# Side-chain preferences at a nanobody interface with an IraD/Gp25-like protein

The surface that the nanobody covers on this bacterial IraD/Gp25-like domain-containing protein combines helices, a strand and acidic loops, with hydrophobic and charged side chains close together. All structures and binding effects described here are computed, and experiments would be needed to confirm them.

Target sequence: MDSARVYGRGMAFPPRVGADGRIAWSEGEPNVREAIRIVLSTEPGERLRLPAFGAGLRRFLFEPNTLATHTLIRQTIAEALKRWEPRIQVEAVEVQVDEADAESALATITYRLVATQVQERVSLRVGVSA

Starting nanobody sequence: DVQLQASGGGSVQAGGSLRLSCVASQNIFMLLGMGWYRQVPGSQRERVALIGFDRTKYAGSVEGRFTISRDNAKNSIYLQMNNLKPEDSAVYYCRAIFFSVYWGQGTQVTVSS

Backbone model:
Amino acid sequence: MDSARVYGRGMAFPPRVGADGRIAWSEGEPNVREAIRIVLSTEPGERLRLPAFGAGLRRFLFEPNTLATHTLIRQTIAEALKRWEPRIQVEAVEVQVDEADAESALATITYRLVATQVQERVSLRVGVSA
Amino acid sequence: DVQLQASGGGSVQAGGSLRLSCVASQNIFMLLGMGWYRQVPGSQRERVALIGFDRTKYAGSVEGRFTISRDNAKNSIYLQMNNLKPEDSAVYYCRAIFFSVYWGQGTQVTVSS
Repeated sequence: MDSARVYGRGMAFPPRVGADGRIAWSEGEPNVREAIRIVLSTEPGERLRLPAFGAGLRRFLFEPNTLATHTLIRQTIAEALKRWEPRIQVEAVEVQVDEADAESALATITYRLVATQVQERVSLRVGVSA
Repeated sequence: DVQLQASGGGSVQAGGSLRLSCVASQNIFMLLGMGWYRQVPGSQRERVALIGFDRTKYAGSVEGRFTISRDNAKNSIYLQMNNLKPEDSAVYYCRAIFFSVYWGQGTQVTVSS
């Protein structure tokens, strides 16, 4: 049974930077899905010891829910995961209007675990303006 | 999962003020967006105010009268509602985005003439 590696109540442990300046996920690190969520919910500058870390998705809250915005969201997600989550290879990021909520865009990420070659999917909503 | 608890509703006369509060179960730094919405029975829920990292946005009908704010230490957002009008009467909801869209329970605001 995985003891609650929830990194305190409701918050994952901050990632560490290795000697090469890359993210090092040490013992007690979140599973891949949780790490993806941490990367995508973090704004650069938010972490004092690693100011480049994060994706910066909160900036889209004030952008229109258009194809141009979706392209930027897609690029932002792919670049952040490529930089900050080395245990995966991102295979696709699809972004579309969330039909249930005009003020969000639905991003679906298809990725492959490098170690096992298993394909996985995760979705998240990104806040936008209608 | 994110749990949101809204409070602070009530009855007030026109011209009065109310302050709504919404407490989130997650650190609000991790949320991708928060805001206040309202709904009158028989109508669609409408956006009242949004708060992002460093910006706010308001519905035109409330701009200048309502102020959204947050307190990161308390994991809370607020809606200060001044100069209330009968047309502001509604159930008010807070909304958060954190991989899914989450809604709080509503808090009733009633403004009498």

Numbering is sequential along each chain and follows no antibody scheme. Each trial mutates the incumbent, the best binder so far. Initially, the binder's CDR1 lies against target Ser41, Glu46 and Arg58, and CDR2 against target Phe62. CDR3 spans target Arg37, Asp101, Leu124 and Arg125, and joins the framework in contacting target Glu103.

## The CDR loops around target Ser41 and Arg58

Trial 1 changes phenylalanine 53 to glycine in CDR2 and phenylalanine 98 to leucine in CDR3, and predicted binding is improved. Position 53 only grazes target Arg58, before and after. Leu98 lightly touches target Ser41, whereas Phe98 has no stable partner. These small differences do not explain the gain or assign it to either mutation. Both are carried forward.

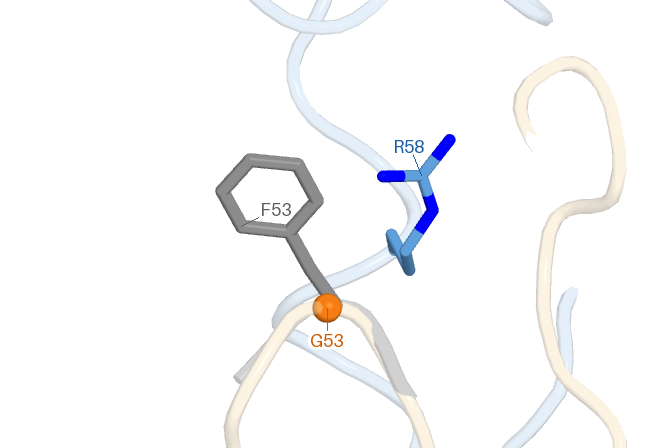
Phenylalanine 53 to glycine near target Arg58, with the old side chain in gray, the new in orange and target residues in blue. In every panel, a dashed line is a polar contact in that particular model; the text follows the consensus of the predictions, so the two can differ.

Trial 2 combines phenylalanine 29 to glutamate in CDR1 with phenylalanine 99 to leucine in CDR3, giving a large predicted gain. Position 29 keeps its backbone hydrogen bond to target Arg58. Leu99 retains the packing on target Arg37, Ser41 and Leu124 and the backbone hydrogen bond with target Arg125, and also reaches target Leu40. A branched aliphatic side chain may fit this site better than a flat ring, although the two mutations are not separated. Both enter the incumbent.

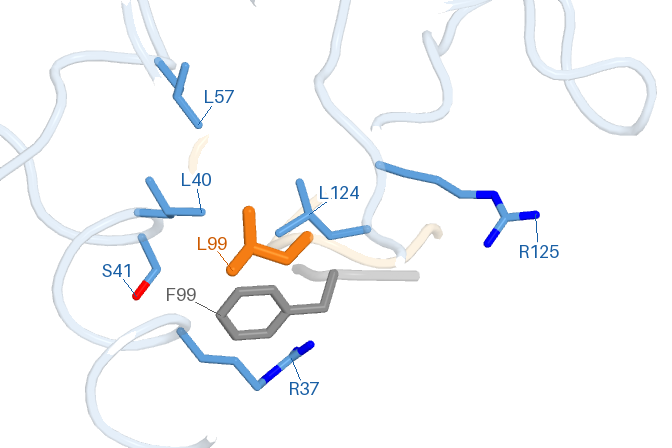
Phenylalanine 99 to leucine among target Arg37, Leu40, Ser41, Leu57, Leu124 and Arg125.

In trial 3, methionine 30 to leucine in CDR1 is predicted to strengthen binding. Met30 only brushes target Ser41, while Leu30 also brushes target Glu46 and Arg58. Such light contacts offer little explanation, but the mutation is retained.

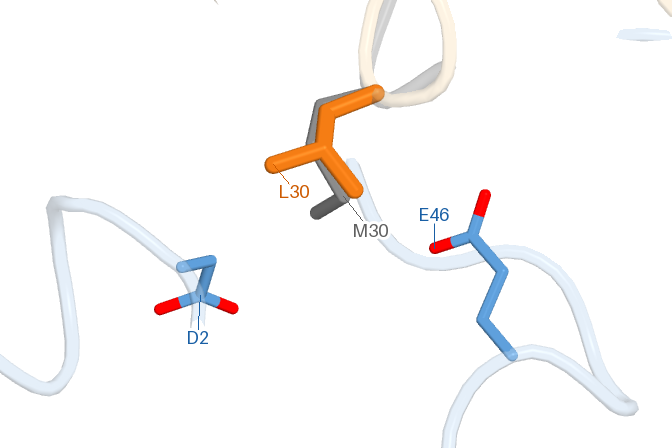
Methionine 30 to leucine, shown with target Asp2 and Glu46.

Trial 4 introduces leucine 32 to phenylalanine in CDR1 and glycine 52 to lysine in CDR2, and the modelled interaction gets much weaker. In the incumbent, Leu32 packs against target Ser41, Glu43 and Arg58, and Gly52 sits close to target Arg58, Leu61 and Phe62. The variant cannot be placed reliably on the target. Either larger side chain could crowd the interface, and both are discarded.

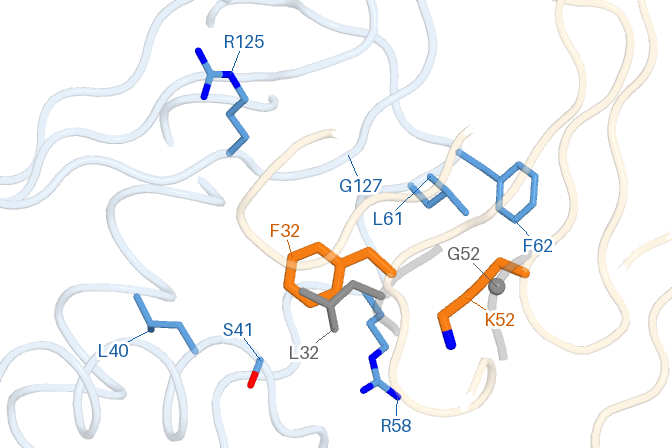
Leucine 32 to phenylalanine and glycine 52 to lysine, with target Leu40, Ser41, Arg58, Leu61, Phe62, Arg125 and Gly127.

With glycine 53 to arginine in trial 5, predicted binding is reduced. Where glycine makes only marginal contact, arginine places a positive charge near target Arg58. Repulsion plausibly outweighs new packing between binder Leu50 and target Phe62. Gly53 stays.

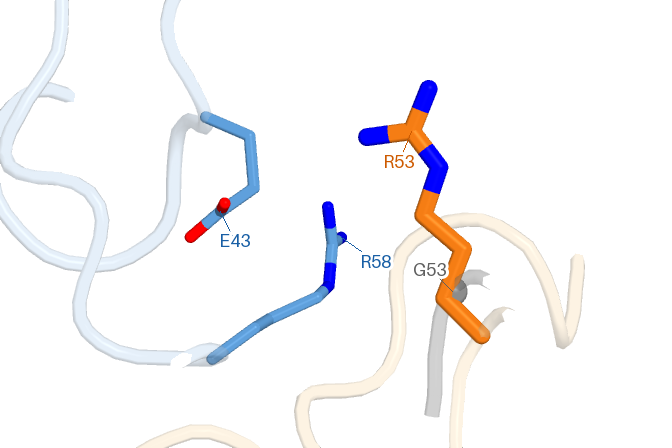
Glycine 53 to arginine beside target Glu43 and Arg58.

## The acidic loop and the Arg58–Phe62 surface

Trial 6 pairs glutamate 29 to leucine with arginine 95 to glutamate in CDR3, and is expected to reduce affinity sharply. Position 29 loses its backbone hydrogen bond to target Arg58. Arg95 forms a salt bridge with target Asp101 and a hydrogen bond to the backbone of target Glu103, whereas Glu95 brings a like charge toward Glu103. The binder shifts, and its Tyr37 loses hold of Glu103, although its Arg45 gains a salt bridge there. Charge reversal is a likely cause but is not tested alone. Neither mutation is kept.

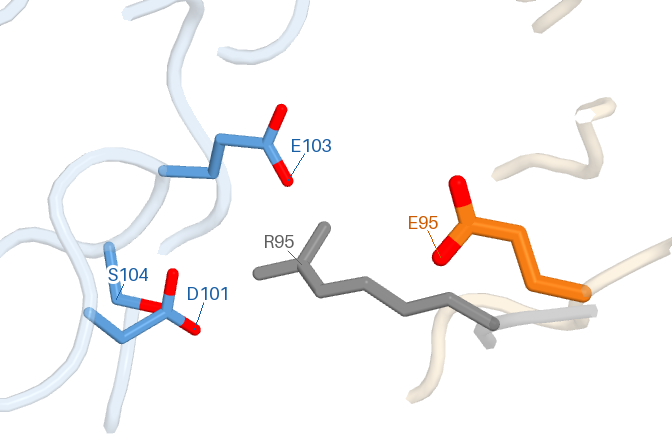
Arginine 95 to glutamate near target Asp101, Glu103 and Ser104.

Glycine 52 to valine, alone in trial 7, produces a large predicted loss. No dependable binding arrangement emerges. This suggests that the space between Gly52 and target Arg58, Leu61 and Phe62 cannot hold a side chain branched so near the backbone. The incumbent stands.

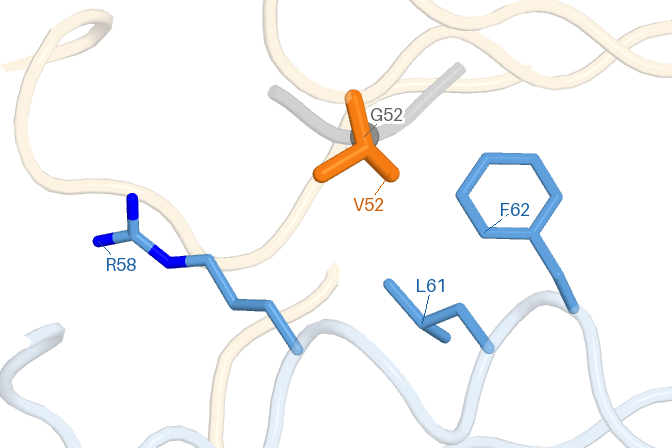
Glycine 52 to valine facing target Arg58, Leu61 and Phe62.

## The target strand and neighboring helices

Trial 8 makes leucine 30 to histidine and, in CDR3, isoleucine 97 to tyrosine, leaving predicted binding essentially unchanged. His30 turns a light contact with target Glu46 into packing and a hydrogen bond. Tyr97 preserves the packing on target Arg125, Val126 and Gly127 and adds hydrogen bonds to that strand's backbone. However, binder Arg95 loses its contacts with target Glu103, which may offset the additions. The pair is not adopted.

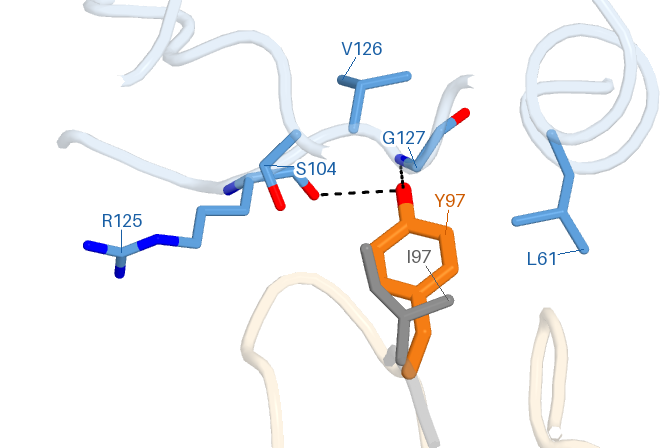
Isoleucine 97 to tyrosine, with target Leu61, Ser104, Arg125, Val126 and Gly127.

In trial 9, leucine 31 to glutamine in CDR1 together with glycine 52 to lysine is predicted to weaken binding greatly. Leu31 normally hydrogen-bonds through its backbone to target Arg58, but the variant's placement is too uncertain to read contacts from. Lys52, shared with trial 4, is the likelier cause given its length and positive charge near that arginine. Both mutations are dropped.

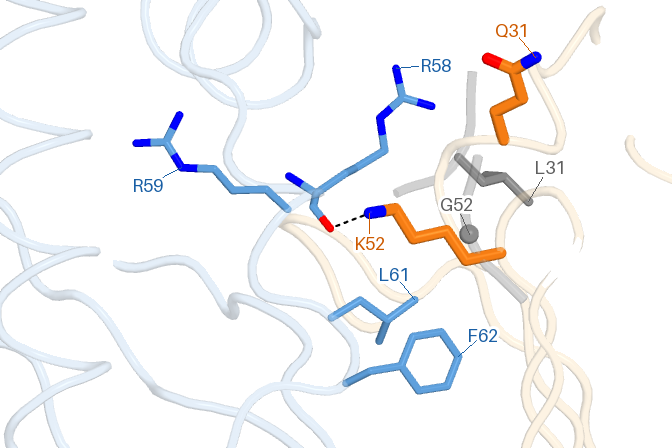
Glycine 52 to lysine and leucine 31 to glutamine near target Arg58, Arg59, Leu61 and Phe62.

Trial 10 changes leucine 99 to histidine, and predicted binding is greatly reduced. The backbone hydrogen bond with target Arg125 survives, but packing on target Arg37, Leu40, Ser41 and Leu124 disappears. The polar ring appears poorly suited to this partly hydrophobic site, and Leu99 remains.

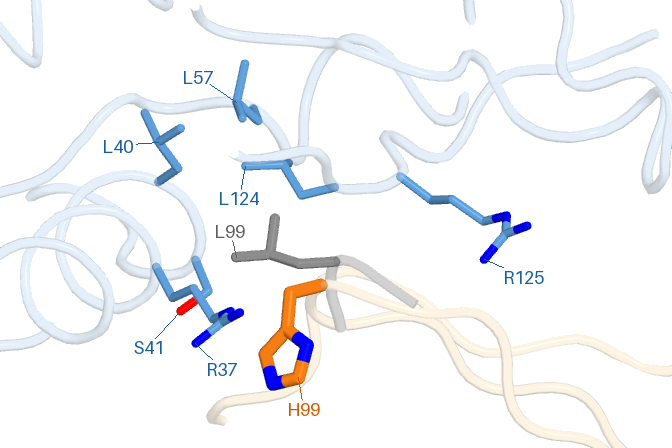
Leucine 99 to histidine among target Arg37, Leu40, Ser41, Leu57, Leu124 and Arg125.

Trial 11 combines glycine 52 to alanine with isoleucine 97 to aspartate and is expected to enhance affinity. Ala52 packs on target Arg58 and Phe62, which glycine only skims, so a methyl group may fill a gap too small for valine. Asp97 gives up the strand packing and just touches target Leu61 and Gly127. Framework Arg47 of the binder trades its salt bridge with target Glu103 for hydrogen bonds to target Ser129 and the Val128 backbone. The individual contributions are unresolved, and both mutations join the incumbent.

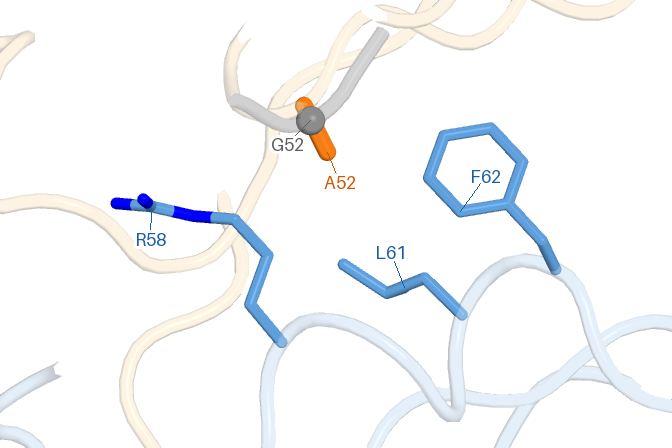
Glycine 52 to alanine against target Arg58, Leu61 and Phe62.

Glycine 53 to tyrosine and leucine 98 to valine, in trial 12, bring a large predicted loss. In the incumbent, Gly53 grazes target Arg58, while Leu98 packs on target Ser41 and makes a backbone hydrogen bond to target Arg37. The variant yields no trustworthy complex. Since the starting design accommodates phenylalanine at position 53, bulk there is not a sufficient explanation. Neither change is retained.

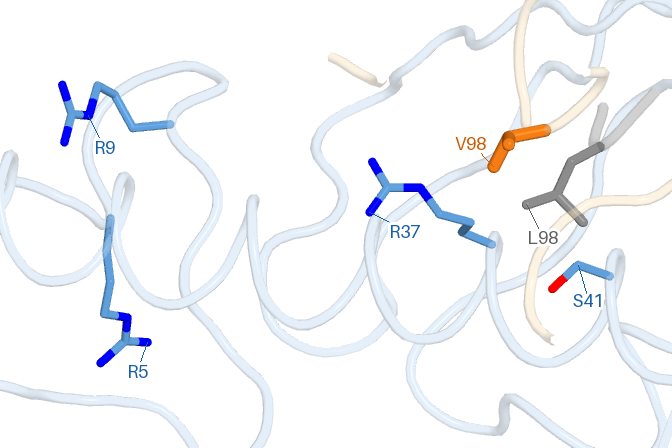
Leucine 98 to valine, with target Arg5, Arg9, Arg37 and Ser41.

After leucine 99 to tryptophan in trial 13, the modelled interaction is much weaker. Trp99 packs only on target Arg37, losing leucine's other packing and the backbone hydrogen bond with target Arg125. Binder Tyr37 also loses its hydrogen bond to target Glu103. The double ring is probably too large for the site, and the incumbent keeps leucine.

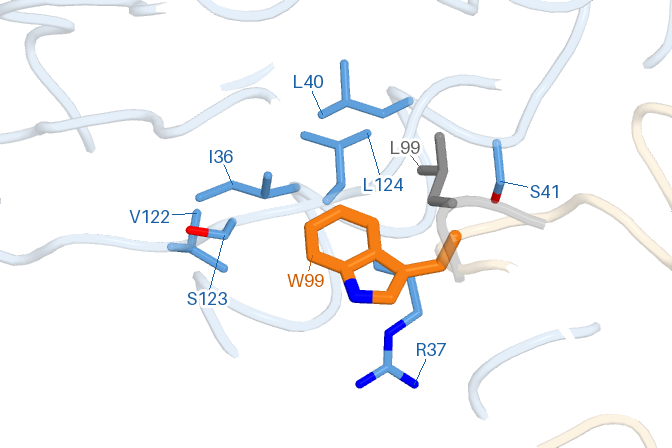
Leucine 99 to tryptophan, with target Ile36, Arg37, Leu40, Ser41, Val122, Ser123 and Leu124.

## The edges of the interface

Trial 14 introduces lysine 57 to leucine in CDR2 and serine 100 to aspartate in CDR3, with no appreciable change in predicted binding. Both Lys57 and Leu57 of the binder pack on target Phe62, presumably through their aliphatic carbons. Position 100 exchanges a hydrogen bond to target Arg37 for a salt bridge with target Arg125, while binder Leu98 loses its packing on target Ser41. These effects may cancel, and the pair is set aside.

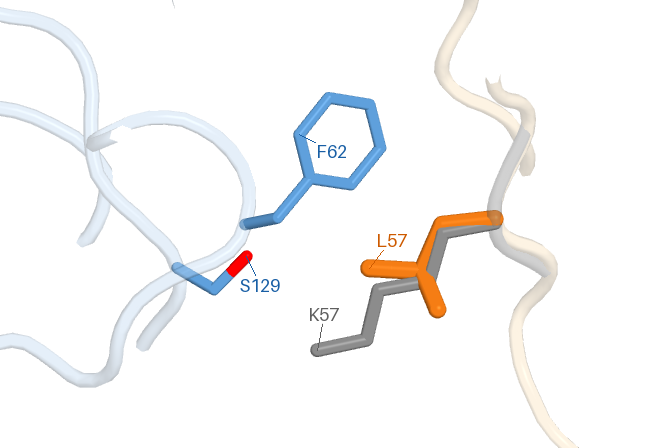
Lysine 57 to leucine near target Phe62 and Ser129.

In trial 15, leucine 30 to glutamine with serine 100 to threonine leaves predicted binding about the same. Gln30 brushes target Ser41 and Glu46 as leucine does, and Thr100 keeps the hydrogen bond to target Arg37, as expected for another small hydroxyl side chain. The incumbent is unchanged.

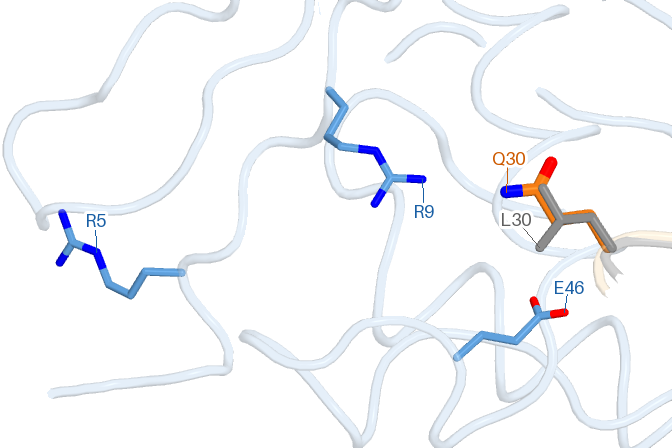
Leucine 30 to glutamine, with target Arg5, Arg9 and Glu46.

## What the predictions favor

The best design comes from trial 11 and carries Glu29, Leu30, Ala52, Gly53, Asp97, Leu98 and Leu99. Its predicted binding is greatly improved over the start, and its interface is modelled with confidence.

Final nanobody sequence: DVQLQASGGGSVQAGGSLRLSCVASQNIELLLGMGWYRQVPGSQRERVALIAGDRTKYAGSVEGRFTISRDNAKNSIYLQMNNLKPEDSAVYYCRADLLSVYWGQGTQVTVSS

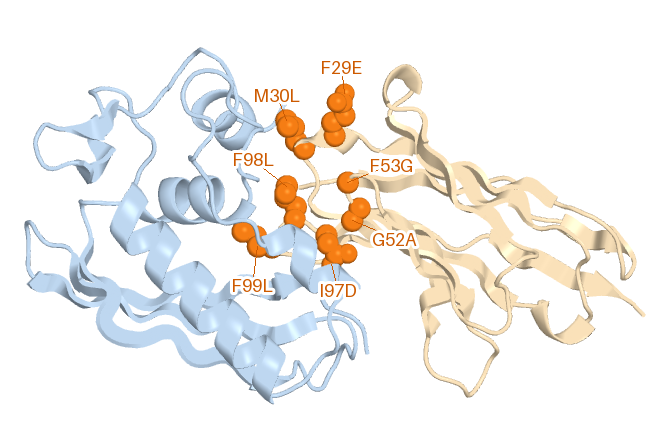
The final complex, with the target in pale blue, the binder in pale orange and side chains that differ from the start as orange spheres.

The predictions favor a medium-sized aliphatic side chain at binder position 99, where leucine packs on target Arg37, Leu40, Ser41 and Leu124 while its backbone pairs with target Arg125. Beside it, binder Leu98 rests on target Ser41, and a small hydroxyl side chain at position 100 reaches target Arg37.

Around target Arg58, Leu61 and Phe62, they favor a very small residue at binder position 52, with alanine in the best design. Binder Leu32, Leu50, Arg55 and Lys57 supply the surrounding packing, and the backbone at positions 31 and 32 hydrogen-bonds to target Arg58. The acidic loop at target Asp101 and Glu103 appears best matched by a positive charge at binder position 95, supported by framework Tyr37 and Arg47. Binder positions 30 and 97 seem more permissive, though this rests largely on paired mutations.

The predictions argue against histidine or tryptophan at binder position 99, valine at 52 and arginine at 53. Paired trials also caution against lysine at 52 and a negative charge at 95.